Target, a Panacea domain-containing protein from Dyella: MFKPEKVAQVAAYLLRKEGRPAPYMKLLKLMYLADRESVRLYGDTLSGDRLVSMPHGPVLSLVYELMNGAREDDHWSRWIAARTAYDINTTAQSNHWDLDELSGPDREILDQTYARFGAMSQWDLRDWTHKNCQEWEDPNGSSFDIKPEKLFLALGVEEKEASERAEKYRERRSLDRVLSRYR

Starting design, a 64-residue minibinder: NERRIRYLEARLKELEAEKDEVQALYDEAIKQGGDEELIKELGRMLHFLKDEIDEAQSKLRRAQ

Modelled complex:
Amino acid sequence: MFKPEKVAQVAAYLLRKEGRPAPYMKLLKLMYLADRESVRLYGDTLSGDRLVSMPHGPVLSLVYELMNGAREDDHWSRWIAARTAYDINTTAQSNHWDLDELSGPDREILDQTYARFGAMSQWDLRDWTHKNCQEWEDPNGSSFDIKPEKLFLALGVEEKEASERAEKYRERRSLDRVLSRYR
Amino acid sequence: NERRIRYLEARLKELEAEKDEVQALYDEAIKQGGDEELIKELGRMLHFLKDEIDEAQSKLRRAQ
């Protein structure tokens, strides 16, 4: 389920590894790649967000809205300062807060993701995702949802099993929508 | 391994809590009546959660 405080802590964990303000598109790509690894290992995302194809590569939809100010949430803004035109950072107040929404497995995925991709620029990451994320399709100037079948196929799952995992993935998202309505 | 066991244990706790939450919504919808589409949707979700719990329990048994 998408939980703004957990997602803010994922962002904060990665920003602490960066050690400085990061390009917001770099952070967005790192968060997508962490979710992608979670799906590879466990069949579901860390974030519970919508995975979307955009011209500059795949993104997390609600996280993108939070970063650009199109969506406001106090649990996000306690952790993540309003971005500049290009850069994003944690709030000063949050720098020493405990990341208590992140499990051991979550942290291991984030460590692995940053170790592999953290030295890359946002443009290198865009190019890498265009080339290597076969679930991404060029939306020709717009955006659309990444199909979970394509994601599982891109992660090396056989076609029949990819269809079965995609159905469970969609049911999980449907359950999350209903639960969020009544919480 | 130990990582996978921790993941499965945490997931089982979440799934069981979600099942209890959906069950309460289902029971209330049955009691109120009149919203057949909601009742059907919640019933499908209970079935999905039962299957996910059974699968996670099976995976946990194999990992231990």

The site is mostly helical. One patch includes the target's Tyr42, Gly104, Pro105 and Glu108. Another runs from Lys168 to Arg183, mixing charged side chains with the nonpolar Leu175, Val178 and Leu179. The binder's first helix reaches both patches, and its second lies along the latter. All structures and binding outcomes here come from prediction, with none measured in an experiment.

## Step 1: Y7W

Y7W ranks level with the starting design. The binder's Tyr7 rests against the target's Tyr42 and Pro105, and tryptophan meets the same partners. The larger ring brings no evident benefit, so tyrosine stays.

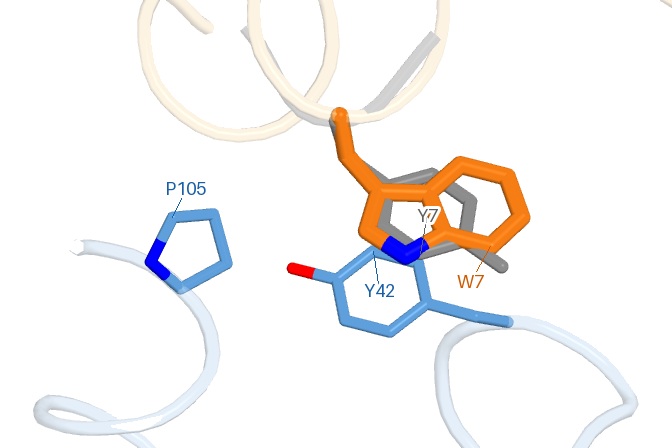
Y7W beside the target's Tyr42 and Pro105, with the old side chain gray, the new one orange and target residues blue. In every panel, a dashed line is a polar contact in that particular model; some don't hold up in repeat predictions, and the text doesn't count them.

## Step 2: R6E+E18A

R6E+E18A ranks higher and becomes the current lead. The binder's Arg6 has no consistent partner, whereas Glu6 hydrogen-bonds to the backbone of the target's Gly104 and leans on Pro105. The binder's Glu18 touches Leu179 and forms a salt bridge with Arg172, but also lies near the like-charged Asp176. Alanine only grazes Leu175 and Leu179.

Elsewhere, the binder's Glu52 takes up a salt bridge with Arg172, and its Arg3 gains contact with Gly104. Relief of charge repulsion, the new contacts or both could explain the gain, and neither swap can be credited alone.

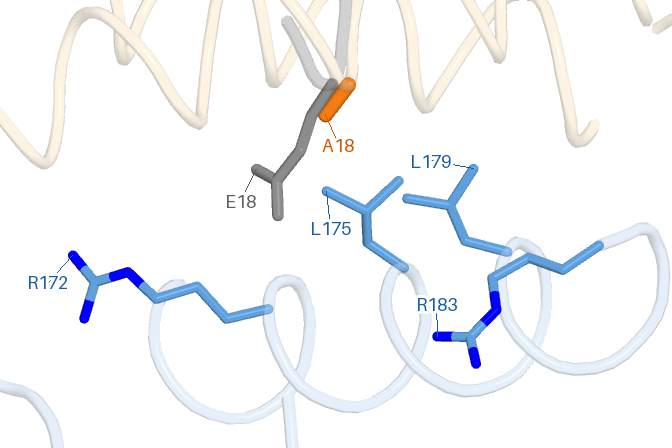
E18A with the target's Arg172, Leu175, Leu179 and Arg183.

## Step 3: R3M+E6R

R3M+E6R makes no real difference to the ranking. Met3 keeps the binder's contacts with the target's Gly104, Pro105 and Glu108, but cannot form arginine's salt bridge to Glu108. The restored Arg6 touches Pro105 without the hydrogen bond to Gly104. Neither polar interaction appears essential, and the current lead keeps Arg3 and Glu6.

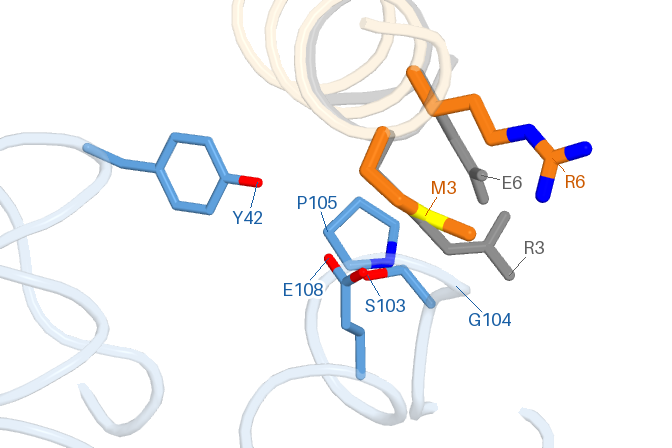
R3M+E6R near the target's Tyr42, Ser103, Gly104, Pro105 and Glu108.

## Step 4: R3M+E21M

With R3M+E21M, the design ranks alongside the current lead, and neither swap is kept. Met3 again covers the same patch as Arg3. At binder position 21, glutamate and methionine both lie against the target's Leu179, suggesting that glutamate's carbon chain already supplies adequate nonpolar contact.

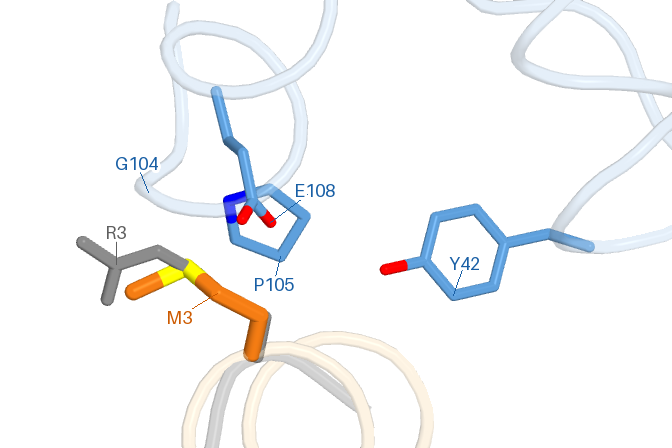
R3M with the target's Tyr42, Gly104, Pro105 and Glu108.

## Step 5: R4M

R4M leaves the ranking unchanged. The binder's Arg4 only brushes the target's Tyr42, while methionine settles against it. Methionine generally suits aromatic neighbours, but the closer contact earns nothing here, and Arg4 remains.

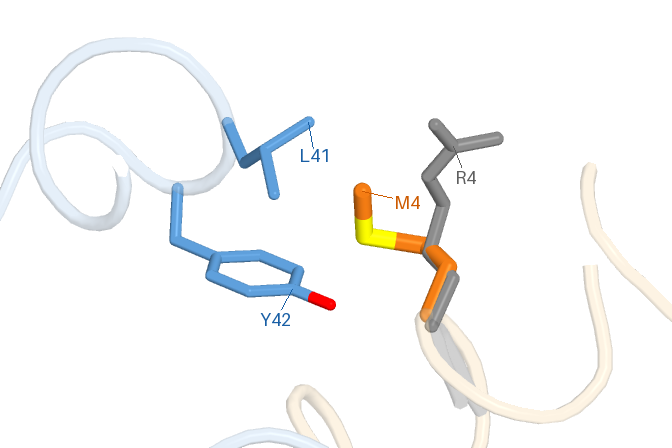
R4M beside the target's Leu41 and Tyr42.

## Step 6: L42Y

L42Y ranks neither higher nor lower and is set aside. The binder's Leu42, on the second helix, just reaches the target's Val178. Tyrosine skims both Val178 and Tyr182, while the binder's Met45 loses touch with Ser174. This position seems too peripheral for the added bulk to help.

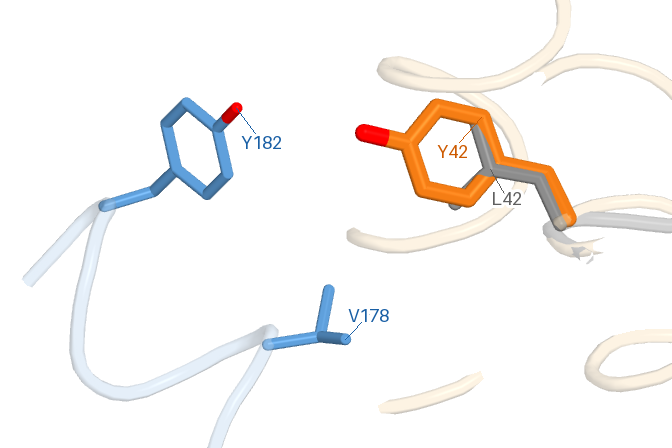
L42Y near the target's Val178 and Tyr182.

## Step 7: Y7Q+E55D

Y7Q+E55D ranks far lower than the current lead and is dropped. The binder's Gln7 still meets the target's Tyr42 but loses Pro105. Asp55, shorter than glutamate, gives up the salt bridge to the target's Lys168, which pairs with the binder's Glu52 instead. Aromatic rings stack well against proline, so losing the ring is a plausible cause, although this step alone cannot separate the swaps.

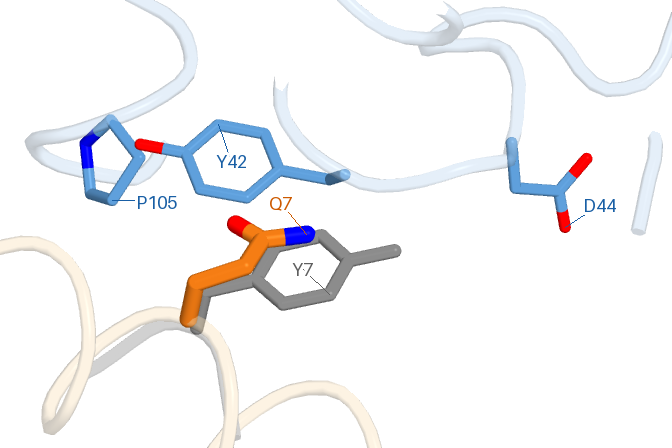
Y7Q with the target's Tyr42, Asp44 and Pro105.

## Step 8: M45L

M45L lifts the design higher in the ranking and gives a new lead, which also carries R6E+E18A. At this position on the binder's second helix, methionine and leucine both contact the target's Ser174, Leu175 and Val178, so the partners alone do not explain the gain. Leucine is branched and less flexible, and may fit this largely nonpolar surface more snugly.

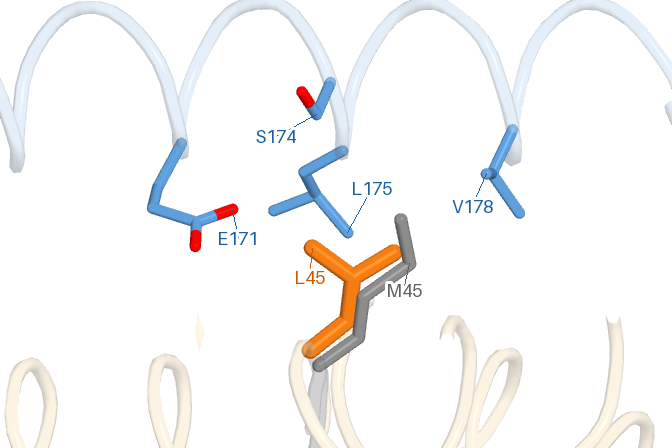
M45L among the target's Glu171, Ser174, Leu175 and Val178.

## Step 9: R3K

R3K ranks on a par with the current lead, so arginine stays. The binder's Lys3 lies along the target's Gly104, Pro105 and Glu108, but makes no salt bridge despite its positive charge. Farther away, the binder's Leu38 gains contact with Tyr182 and its Arg11 loses contact with Arg172, with no net effect.

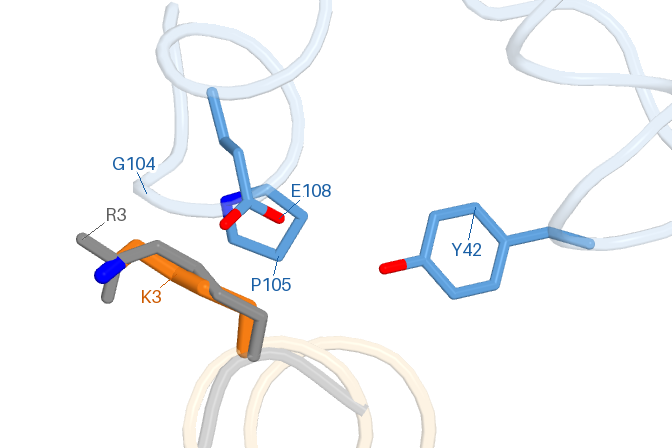
R3K near the target's Tyr42, Gly104, Pro105 and Glu108.

## Step 10: R44M

R44M ranks lower and is not kept. The binder's Arg44 forms a salt bridge with the target's Glu171, whereas methionine finds no lasting partner. The binder's Leu45 also loses Ser174 and its Phe48 loses Lys168, while Leu38 and Arg11 shift as in step 9. The charge pair may help hold the second helix in register.

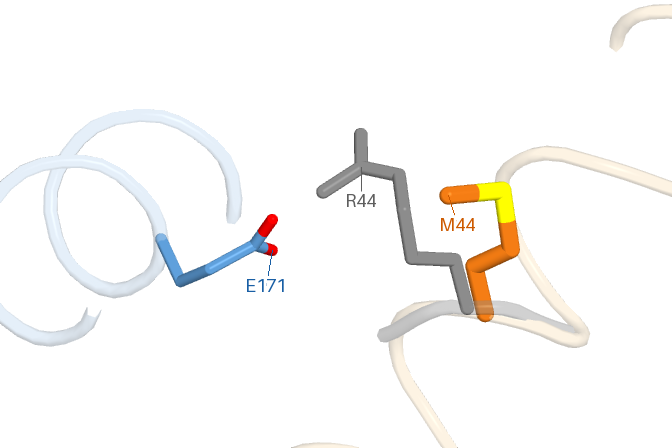
R44M opposite the target's Glu171.

## Step 11: R3M

On its own, R3M holds the same rank and is not adopted. Methionine preserves the contacts with the target's Gly104, Pro105 and Glu108, and the binder's Leu38 picks up Tyr182. This isolated swap supports the view that the salt bridge to Glu108 is dispensable.

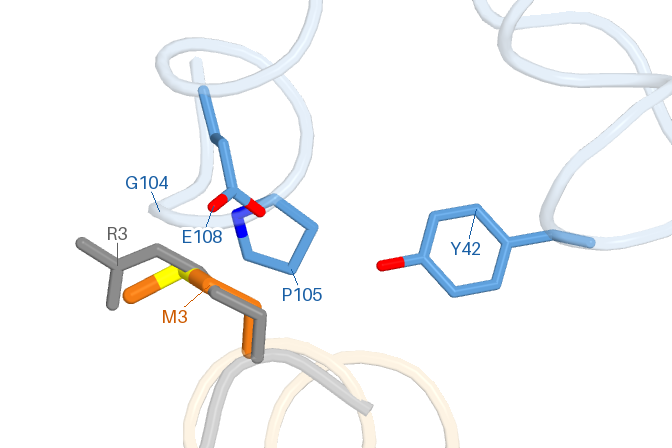
R3M beside the target's Tyr42, Gly104, Pro105 and Glu108.

## Step 12: L49Y

L49Y sends the design much lower, and leucine is retained. The binder's Leu49 sits against the target's Leu175, but tyrosine makes only glancing contact with Glu171, Arg172 and Leu175. The binder's Leu45 loses Leu175 too, and its Arg11 loses Arg172.

New contacts from the binder's Val22 to Leu175, Leu38 to Tyr182 and Glu52 to Lys168 do not compensate. The bulky ring probably disrupts the close fit of the leucines.

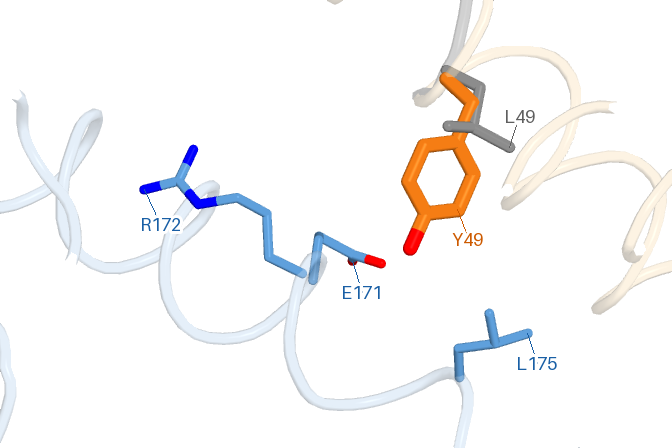
L49Y with the target's Glu171, Arg172 and Leu175.

## Step 13: R44N+E55K

R44N+E55K ranks far lower and is discarded. In the current lead, the binder's Arg44 pairs with the target's Glu171, and its Glu55 with Lys168. The variant cannot be placed reliably on the target, so its contacts are unknown. Asparagine removes one charge and lysine reverses the other, possibly repelling Lys168, but their separate effects are unresolved.

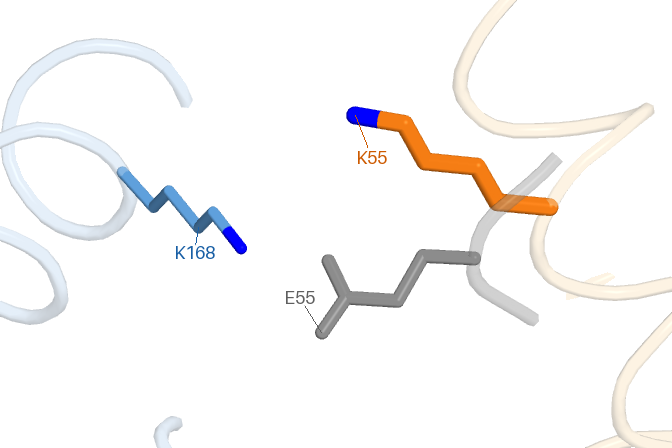
E55K with the target's Lys168.

## Step 14: R4M

Tried on the lead containing Leu45, R4M again ranks no differently and is left out. Methionine turns a slight touch on the target's Tyr42 into fuller contact, while the binder's Arg11 parts from Arg172. Neither change seems to matter much.

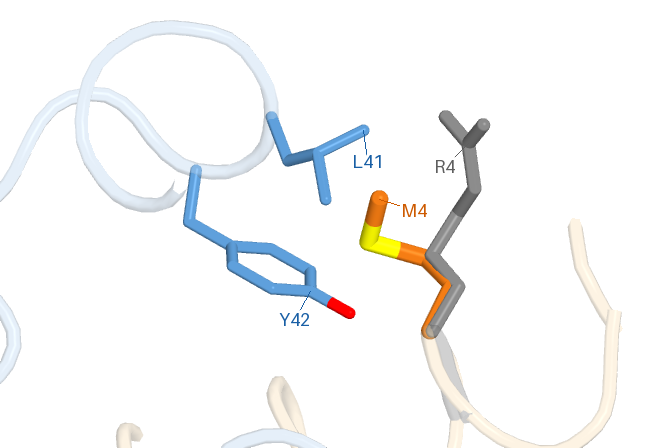
R4M near the target's Leu41 and Tyr42.

## Step 15: E55D

E55D alone ranks even with the current lead, which keeps glutamate. The binder's Asp55 loses the salt bridge to the target's Lys168, and its Leu38 gains Tyr182. That bridge therefore looks optional. This points to Y7Q as the likelier cause of the drop in step 7, though that pair was tried on an earlier lead.

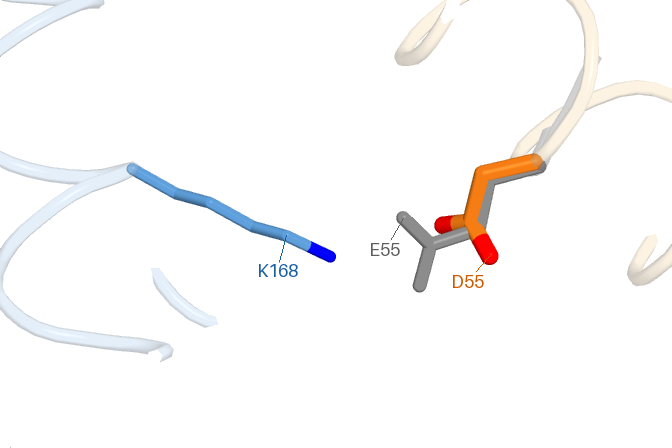
E55D opposite the target's Lys168.

## Step 16: R3M+K31R

R3M+K31R produces no appreciable change in rank, and the current lead stands. Met3 retains its usual contacts without the salt bridge, and the binder's Arg11 loses the target's Arg172. Neither lysine nor arginine at binder position 31 engages the target consistently, which fits the lack of effect.

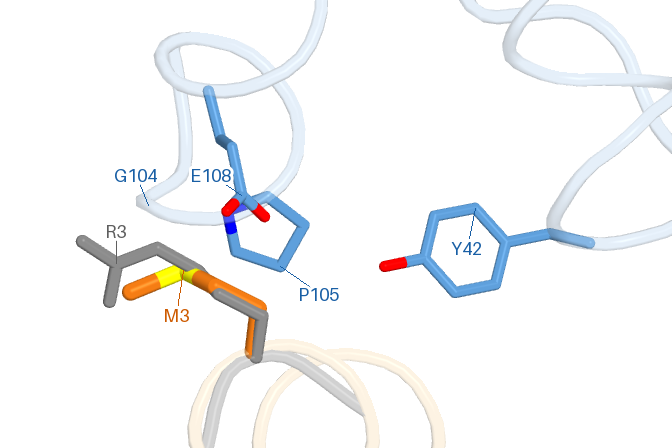
R3M alongside the target's Tyr42, Gly104, Pro105 and Glu108.

## The final design

The best design carries R6E+E18A+M45L: NERRIEYLEARLKELEAAKDEVQALYDEAIKQGGDEELIKELGRLLHFLKDEIDEAQSKLRRAQ

It ranks far higher than the starting design, and its interface is predicted with confidence.

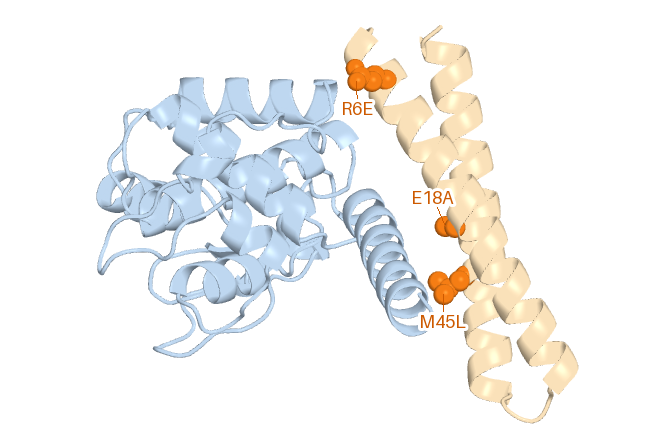
The final complex, with the target pale blue, the binder pale orange and the side chains that differ from the start as orange spheres.

## What this target wants

On the binder's second helix, the predictions favor leucines at positions 45 and 49 against the surface around the target's Leu175, and arginine at 44 facing Glu171. The binder's Phe48 lies across Lys168, Glu171 and Arg172, while its Glu41 and Glu52 pair with Arg177 and Arg172, though these three were never varied.

On the first helix, the predictions favor an aromatic residue at position 7 against the target's Tyr42 and Pro105. Glu6 and Ala18 are favored as a pair. The binder's Glu21 and Leu25 extend the interface to Leu179, Arg183 and Tyr182. Position 3 accepts arginine, lysine or methionine, and the swaps tried at 4, 21, 31 and 42 bring no advantage.

The predictions argue against tyrosine at binder position 49, removing the positive charge at 44 and, probably, losing the ring at 7. Position 55 tolerates either acidic residue, while lysine there is suspect but was never tested alone.